# Substitutions along the binding helix of an interleukin-4 minibinder

## The target and its site

The target is interleukin-4, a helical cytokine, from the sooty mangabey (Cercocebus atys). The site is a mostly helical surface rich in arginine and lysine, with a loop at one end.

Target sequence: HNCHIALREIIETLNSLTEQKTLCTKLTITDILAASKNTTEKETFCRAATVLRQFYSHHEKDTRCLGASAQQFHRHKQLIRFLKRLDRNLWGLAGLNSCPVKEASQSTLEDFLERLKTIMREKYSKCSS

Starting minibinder, 63 residues: GDKAIERKIRILDAKIKKLRKYIKDNPGHPKMEELKKQLYELEVEAGDARDELKARRRMAARQ

The two are predicted to dock like this:
């Protein structure tokens, strides 16, 4: 019954992220989630968190993303905040000490977030039953 | 722990309130964009602290 609360917050955060237009959601990321086959649920959570962590670690202070205007600056800072929130929640659900990486593909952050939203919605419906 | 995060949030909220008032009282300020960036950074930092506190409370409730 705690899975509903955590998944709901993840889905709500993803909805907010995918509604925002920022300069850097089009950037390419190393997608260790899309390349994975026969992935356990805990591996899904930790690999998703790893993708998000790699993005915000590389781009939090990226001047190409921060932009010149206060509005662009705010949008990027909020993007980073929400990715950190997702990381915390996903890592908490995983409950793992490490997350081995086997294969990777390439995706944009935008495409990754949409796919993650679909995955989390499916898991939420199964948690309800 | 949680008390430290709560103190951080109170300090940030106070700074945010002061800066918002200053911006409102000085609409023609020559460095308005920089002031807005400072305000937005404080607001994001406060939000992140709130996110962290929420996550810690959720973990504690499982025990």
């Amino acid at each position: 019954h705690n899975c509903h609360i955590a998944l709901r917050e993840i889905i709500e955060t993803l909805n907010s992220l995918t509604e925002q237009k920022t300069l850097c959601t089009k950037l390419t990321i190393t997608d260790i989630l899309a390349a994975s086959k026969n992935t356990t649920e805990k591996e899904t959570f930790c690999r998703a968190a790893t993708v998000l962590r790699q993005f915000y670690s590389h781009h939090e202070k990226d001047t190409r993303c921060l932009g010149a205007s206060a509005q662009q600056f705010h949008r990027h800072k909020q993007l980073i905040r929400f990715l950190k929130r997702l990381d915390r929640n996903l890592w908490g659900l995983a409950g793992l000490n490490s997350c081995p990486v086997k294969e990777a593909s390439q995706s944009t952050l935008e495409d990754f977030l949409e796919r993650l939203k679909t995955i989390m919605r499916e898991k939420y419906s199964k948690c309800s039953s | 722990g949680d008390k430290a995060i709560e103190r951080k949030i109170r300090i940030l909220d106070a700074k945010i309130k002061k800066l918002r008032k200053y911006i409102k009282d000085n609409p023609g300020h020559p460095k308005m964009e920089e002031l807005k960036k400072q305000l937005y950074e404080l607001e994001v930092e406060a939000g992140d602290a709130r996110d962290e506190l929420k996550a810690r409370r959720r973990m504690a409730a499982r025990q």

The binder meets the site with its second helix. At the N-terminal end of this helix, binder Glu33 and Lys37 hydrogen-bond to the target backbone, beside the packing residue Tyr40. Further along, binder Glu41, Asp48 and Asp51 pair with a basic strip formed by target Lys77, Arg81, Arg85 and Arg88. Toward the C-terminus, binder Lys54 and Arg58 pair with target Glu9.

All structures and binding effects here are computed estimates that await experimental confirmation. Each mutant is made from, and compared with, the best design so far, called the template.

## Along the basic strip

The valine 44 to glutamine mutant is predicted to lose affinity for the target. Valine rests against target Lys77 and Arg81. Glutamine keeps both contacts, reaches target Gln78 and hydrogen-bonds to Arg81, but that arginine loses its bond to the backbone of binder Gly47. The exchange may be a poor one in this template.

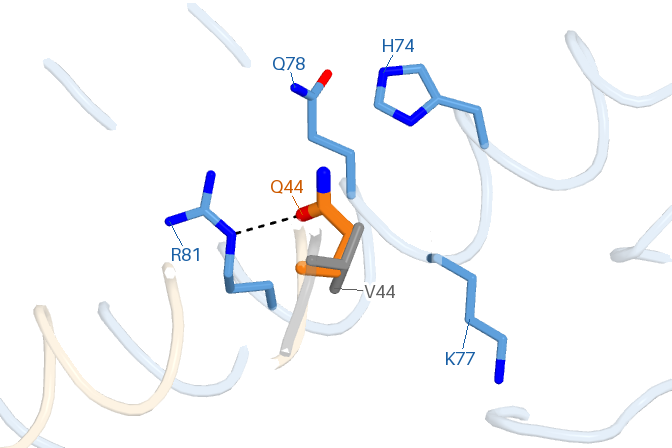
Valine 44 to glutamine, with the old side chain in gray, the new one in orange, and target His74, Lys77, Gln78 and Arg81 in blue. The close-ups each come from a single predicted structure, whose polar contacts are dashed; the text goes by what most predictions agree on, which may be fewer bonds.

Applied to the template, alanine 55 to phenylalanine favors binding in the model. Alanine makes no lasting contact, whereas the ring lies against target Arg88, Asn89 and Gly92. Glycine has no side chain, so the ring probably covers an exposed stretch of helix that alanine cannot reach. This mutant becomes the template.

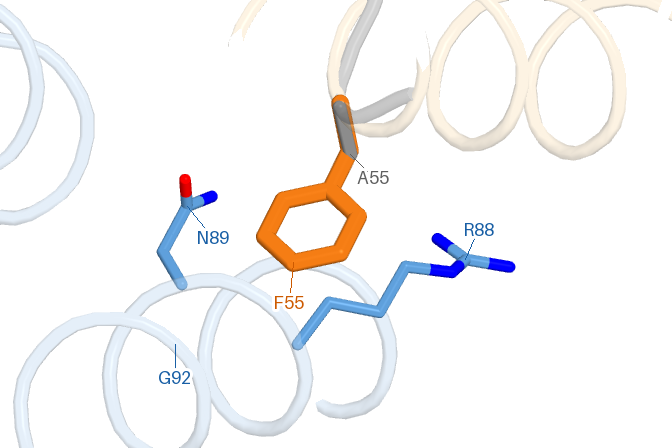
Alanine 55 to phenylalanine, with target Arg88, Asn89 and Gly92.

Introduced into the binder, tyrosine 40 to glutamate severely compromises predicted affinity. Tyrosine lies against target Ala70 and His74. Glutamate hydrogen-bonds to His74 and touches target Phe73 and Lys77, but binder Glu41 loses its salt bridge to Lys77, and binder Val44 and Gly47 disengage from target Arg81. Losing the ring and unsettling its neighbors may both contribute.

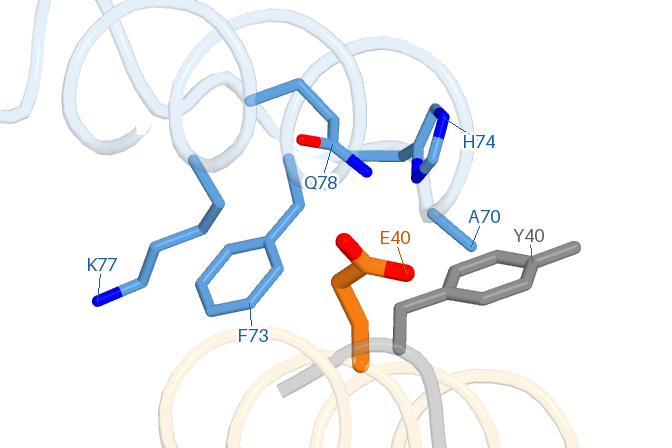
Tyrosine 40 to glutamate, with target Ala70, Phe73, His74 and Lys77.

The aspartate 51 to glutamate mutant is expected to lose much of its affinity. Aspartate forms salt bridges with target Arg81 and Arg85, while the mutant cannot be placed reliably on the target. Since the charge is unchanged, the result suggests that side-chain length matters here, down to a single methylene group.

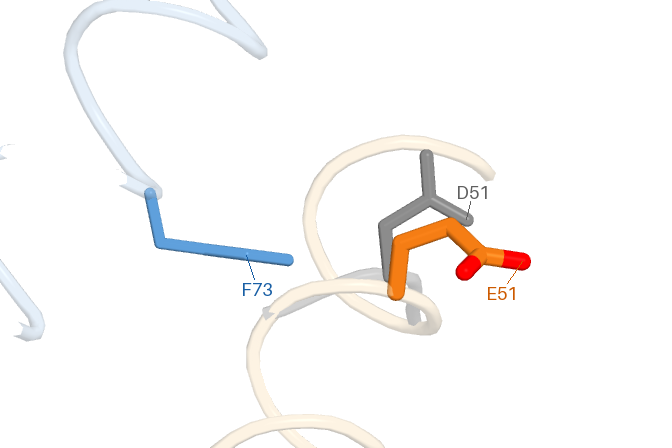
Aspartate 51 to glutamate, with the old binder laid onto the new pose and target Phe73 drawn.

## The loop end and positions beyond it

In the template, lysine 37 to tryptophan strongly disfavors modelled binding. Lysine hydrogen-bonds to the backbone of target Ala68 and lies along target Ala70 and Phe73. No dependable binding arrangement emerges with tryptophan, whose rigid ring presumably cannot stand in for a slender chain with a donor at its tip.

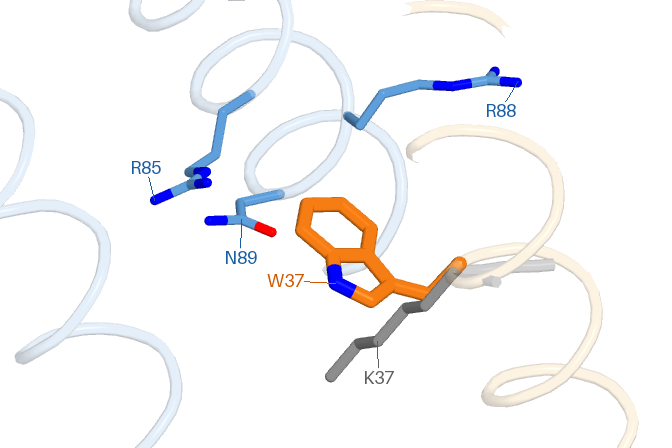
Lysine 37 to tryptophan, with the old binder laid onto the new pose near target Arg85, Arg88 and Asn89.

Changing glutamate 33 to leucine lowers the computed affinity. Leucine still touches target Ala70, but its side chain cannot accept the backbone hydrogen bond that glutamate receives from that residue. Binder Lys37 also loses its bond to target Ala68, suggesting a looser hold on this end of the site.

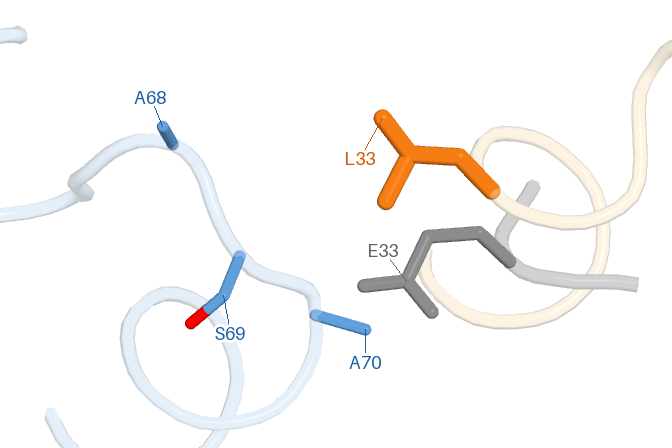
Glutamate 33 to leucine, with target Ala68, Ser69 and Ala70.

The mutant combining glutamate 41 to leucine, aspartate 51 to tyrosine and phenylalanine 55 to threonine is predicted to bind far more weakly. It removes the acidic partners of target Lys77, Arg81 and Arg85, along with the ring beside target Arg88. Its placement is uncertain, and the loss cannot be assigned to any one substitution.

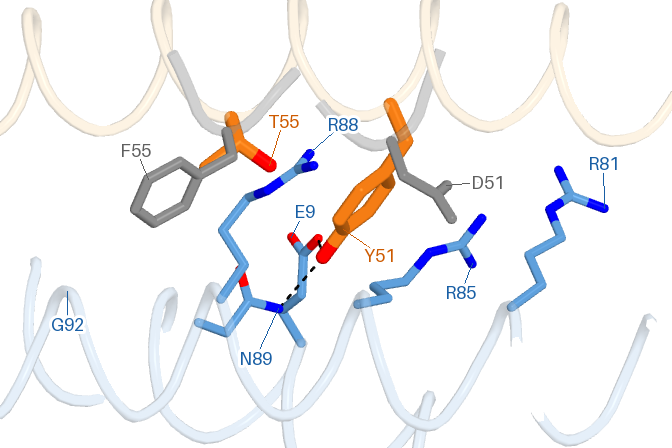
Aspartate 51 to tyrosine and phenylalanine 55 to threonine, with target Glu9, Arg81, Arg85, Arg88, Asn89 and Gly92.

Applied to the template, glutamate 33 to phenylalanine is expected to disfavor binding strongly. The ring spreads over target Ala68, Ser69 and Ala70, yet binder positions 33 and 37 both lose their hydrogen bonds to the target backbone. The wider contact seems a poor replacement, although it does not explain the size of the drop.

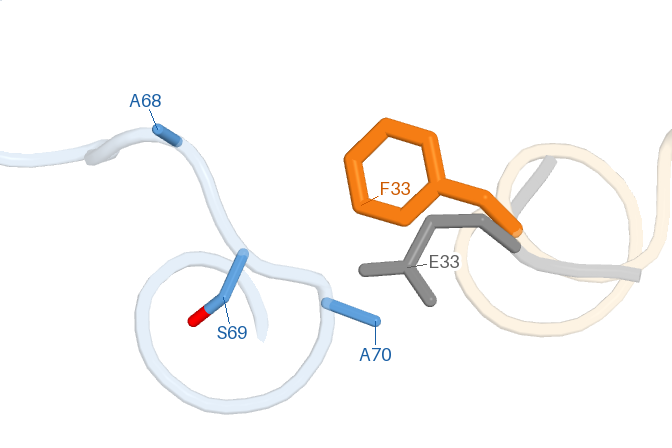
Glutamate 33 to phenylalanine, with target Ala68, Ser69 and Ala70.

Introduced together, lysine 36 to serine, lysine 37 to tyrosine and glutamate 52 to glutamine greatly reduce predicted affinity. In the template, binder Lys36 only grazes target Ala70, as binder Glu52 does target Arg88. The mutant yields no trustworthy complex. Removal of the well-engaged binder Lys37 is a plausible cause, but is not isolated here.

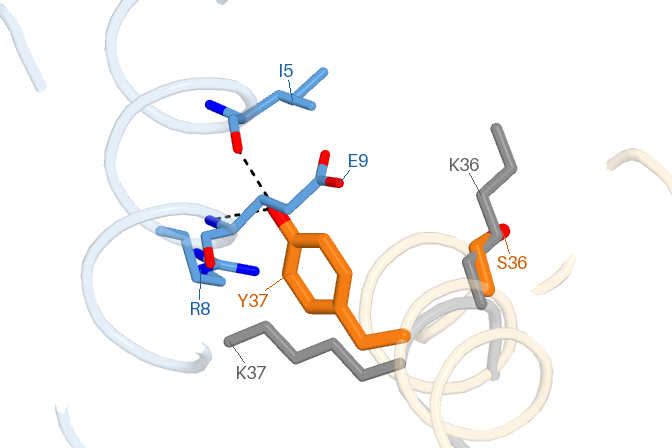
Lysine 37 to tyrosine and lysine 36 to serine, with the old binder laid onto the new pose near target Ile5, Arg8 and Glu9.

The mutant carrying lysine 37 to tyrosine, lysine 54 to histidine and arginine 62 to glutamine is computed to lose affinity sharply. It replaces the lysines that engage target Ala68 and Glu9, as well as an arginine that brushes target Asn2. As with the other mutants lacking binder Lys37, no reliable pose results, though the accompanying substitutions may contribute.

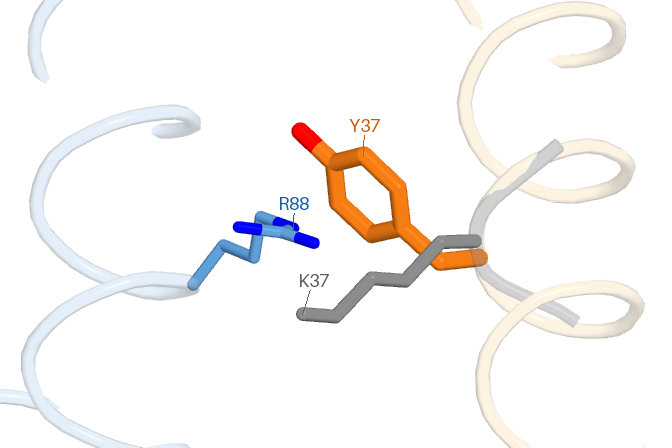
Lysine 37 to tyrosine, with the old binder laid onto the new pose near target Arg88.

In the template, glutamate 33 to methionine disfavors predicted binding. Methionine only skims target Ala68, Ser69 and Ala70. Glutamate's hydrogen bond is gone, binder Lys37 again releases the Ala68 backbone, and binder Glu41 leaves target Phe73. A flexible nonpolar chain apparently offers little in return.

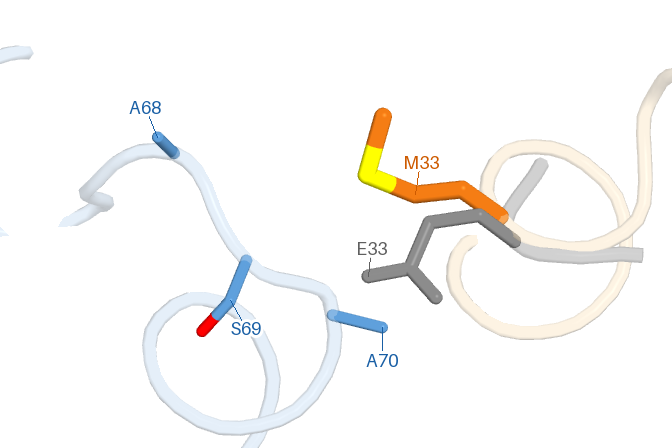
Glutamate 33 to methionine, with target Ala68, Ser69 and Ala70.

## Around the target's arginines

Changing phenylalanine 55 to tyrosine probably compromises the modelled affinity. The ring stays against target Arg88 and Asn89 but leaves Gly92, and binder Asp48 loses its salt bridge to Arg88. The added hydroxyl may keep the ring from settling close to the target helix.

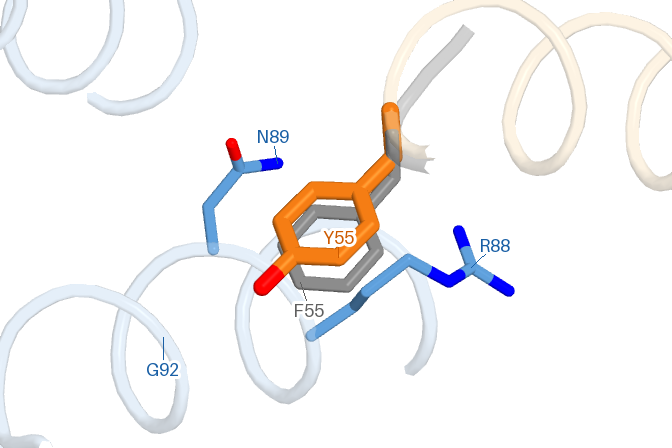
Phenylalanine 55 to tyrosine, with target Arg88, Asn89 and Gly92.

The valine 44 to glutamine mutant, now made with binder Phe55 present, is predicted to keep roughly the affinity of the template. Glutamine touches target Lys77 and Gln78, where valine touches Lys77 and Arg81, and binder Gly47 again loses its bond to Arg81. The contacts do not explain why this template tolerates the substitution.

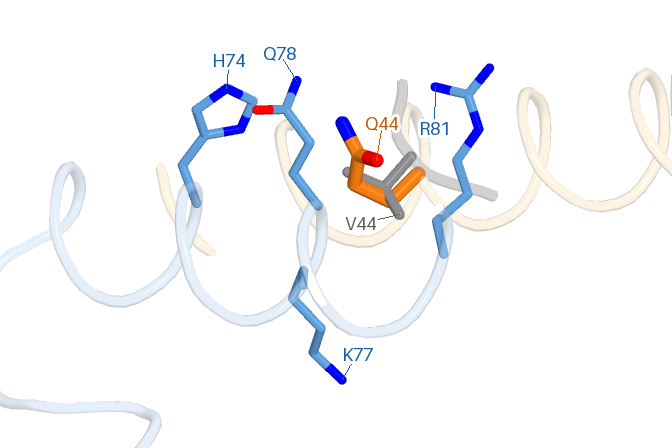
Valine 44 to glutamine, with target His74, Lys77, Gln78 and Arg81.

Applied to the template, aspartate 51 to tryptophan strongly disfavors computed binding. Tryptophan hydrogen-bonds to target Glu9 and leans on target Arg85 and Arg88, but cannot form aspartate's salt bridges. The binder shifts: its Asp48 takes over target Arg81 and Arg85, while its Glu33 and Lys37 lose their bonds to the target backbone. A bulky residue here thus appears to disturb even the distant loop end.

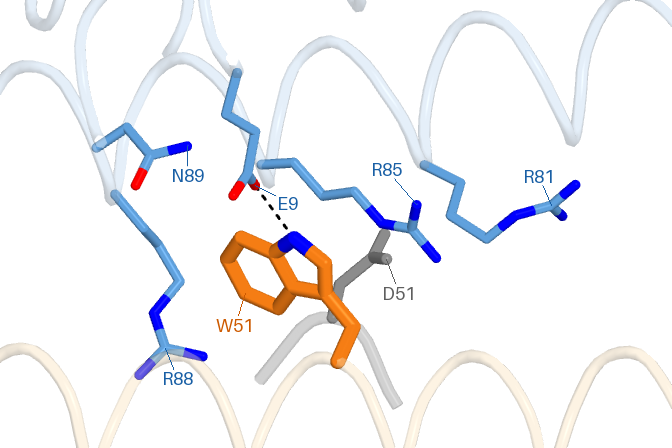
Aspartate 51 to tryptophan, with target Glu9, Arg81, Arg85 and Arg88.

Introduced into the binder, valine 44 to threonine gives a lower predicted affinity. Threonine has nearly the same shape, with a hydroxyl in place of a methyl group. It stays against target Lys77 and hydrogen-bonds to target Gln78, but gives up packing against Arg81, while binder Asp48 loses its salt bridge to target Arg88. The new bond apparently does not cover these losses.

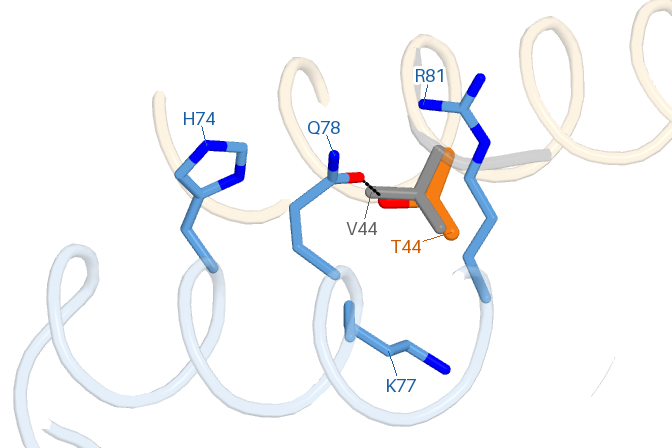
Valine 44 to threonine, with target His74, Lys77, Gln78 and Arg81.

The methionine 59 to glutamine mutant is expected to retain about the template's affinity. Neither side chain keeps a lasting contact with the target, which probably accounts for the tolerance. Binder Asp48 trades its salt bridge with target Arg88 for packing against Arg81 here too, so that exchange need not be costly in itself.

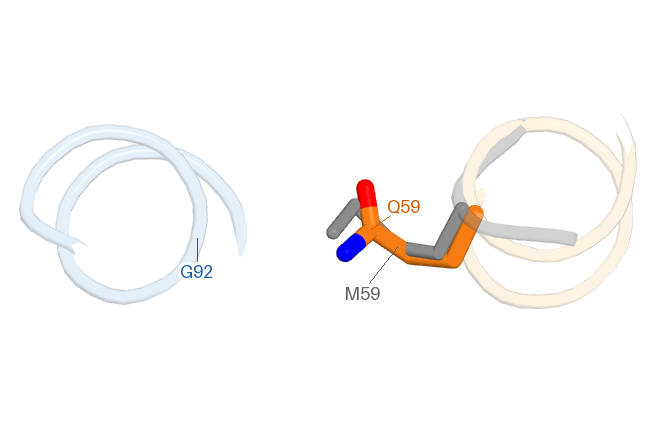
Methionine 59 to glutamine, with target Gly92.

On its own, glutamate 52 to glutamine favors binding in the model. Both side chains make only glancing contact with target Arg88, so the contacts do not explain the gain, and removing an acid near an arginine runs against simple charge matching. The result argues against this substitution causing the earlier triple mutant's loss. Binder Gln52 joins Phe55 in the template.

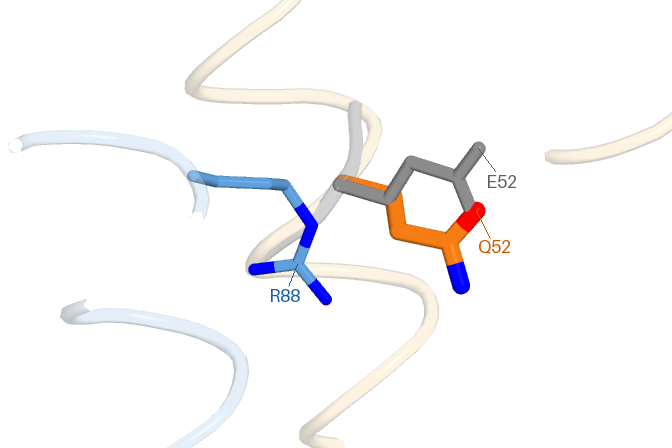
Glutamate 52 to glutamine, with target Arg88.

## The center and ends of the binding helix

Introduced together, lysine 36 to leucine, valine 44 to tyrosine and arginine 62 to alanine improve predicted affinity. Leucine settles against target Ala70, which lysine only grazes. Tyrosine keeps valine's contacts with target Lys77 and Arg81, exchanges target Gln78 for Ile80, and hydrogen-bonds to target Glu60 and Lys84. Binder position 62 remains peripheral, while binder Tyr40 and Gln52 gain packing against target Phe73 and Arg88, respectively. Tyrosine's reach is an attractive explanation, but no mutant separates the three substitutions. All three enter the template.

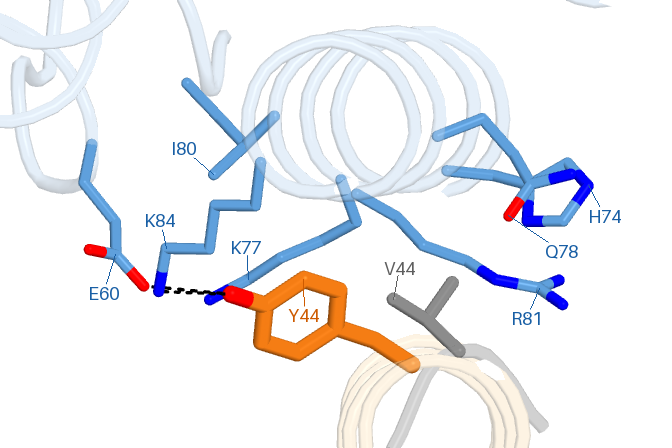
Valine 44 to tyrosine, with target Glu60, Lys77, Ile80, Arg81 and Lys84.

Made from this template, the glutamate 33 to leucine mutant is predicted to keep about the same affinity. Leucine rests on target Ser69 and Ala70, and binder positions 33 and 37 again lose their bonds to the target backbone. Added contacts elsewhere may now make those bonds less important. The template retains Glu33.

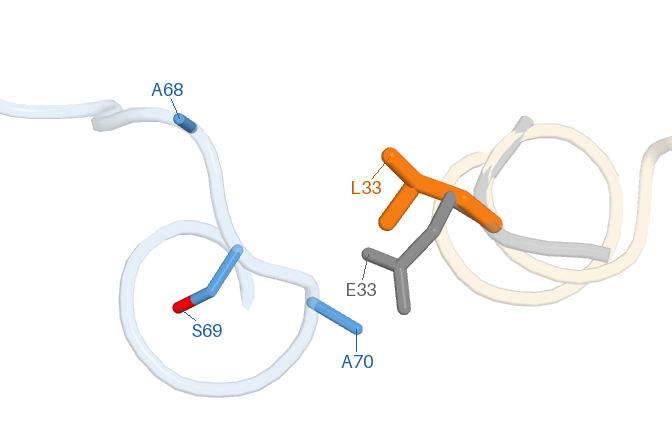
Glutamate 33 to leucine, with target Ala68, Ser69 and Ala70.

## The interface as a whole

The best design of the series carries lysine 36 to leucine, valine 44 to tyrosine, glutamate 52 to glutamine, alanine 55 to phenylalanine and arginine 62 to alanine. It is predicted to bind far better than the starting design, and its interface is modelled with confidence.

Final sequence: GDKAIERKIRILDAKIKKLRKYIKDNPGHPKMEELLKQLYELEYEAGDARDQLKFRRRMAAAQ

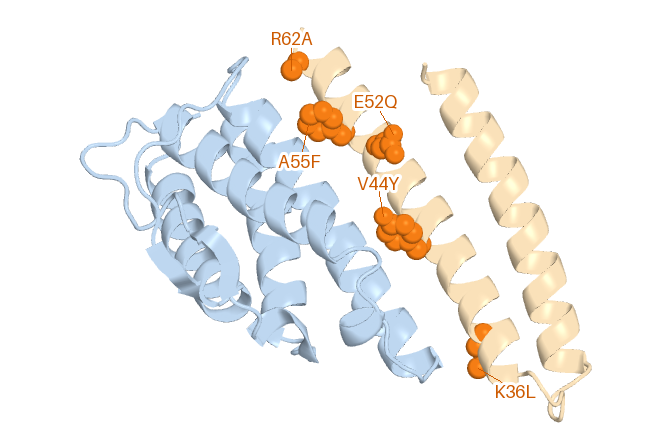
The final complex, with the target in pale blue, the binder in pale orange and the side chains that differ from the start as orange spheres.

The predictions favor a helix that complements the target's charges: acids at binder positions 41, 48 and 51 opposite the basic strip, and bases at 54 and 58 opposite target Glu9. Position 51 appears to need the short aspartate, since even glutamate is heavily penalized. At the loop end, the predictions favor lysine at binder position 37 and, depending on the template, glutamate at 33, both bonded to the target backbone.

Aromatic side chains supply much of the modelled packing: binder Tyr40 against target Phe73 and His74, and binder Phe55 against target Arg88, Asn89 and Gly92. Binder Tyr44, reaching target Glu60 and Lys84, is favored in combination with binder Leu36 and Ala62. Glutamine is preferred to glutamate at binder position 52, while 59 accepts methionine or glutamine.

On the same computed evidence, a binder should avoid aromatic residues at positions 33, 37 and 51, glutamate at 40 and 51, and probably tyrosine at 55. At position 44, threonine is disfavored and glutamine is at best neutral, so a new hydrogen bond is worth weighing against the contacts it displaces.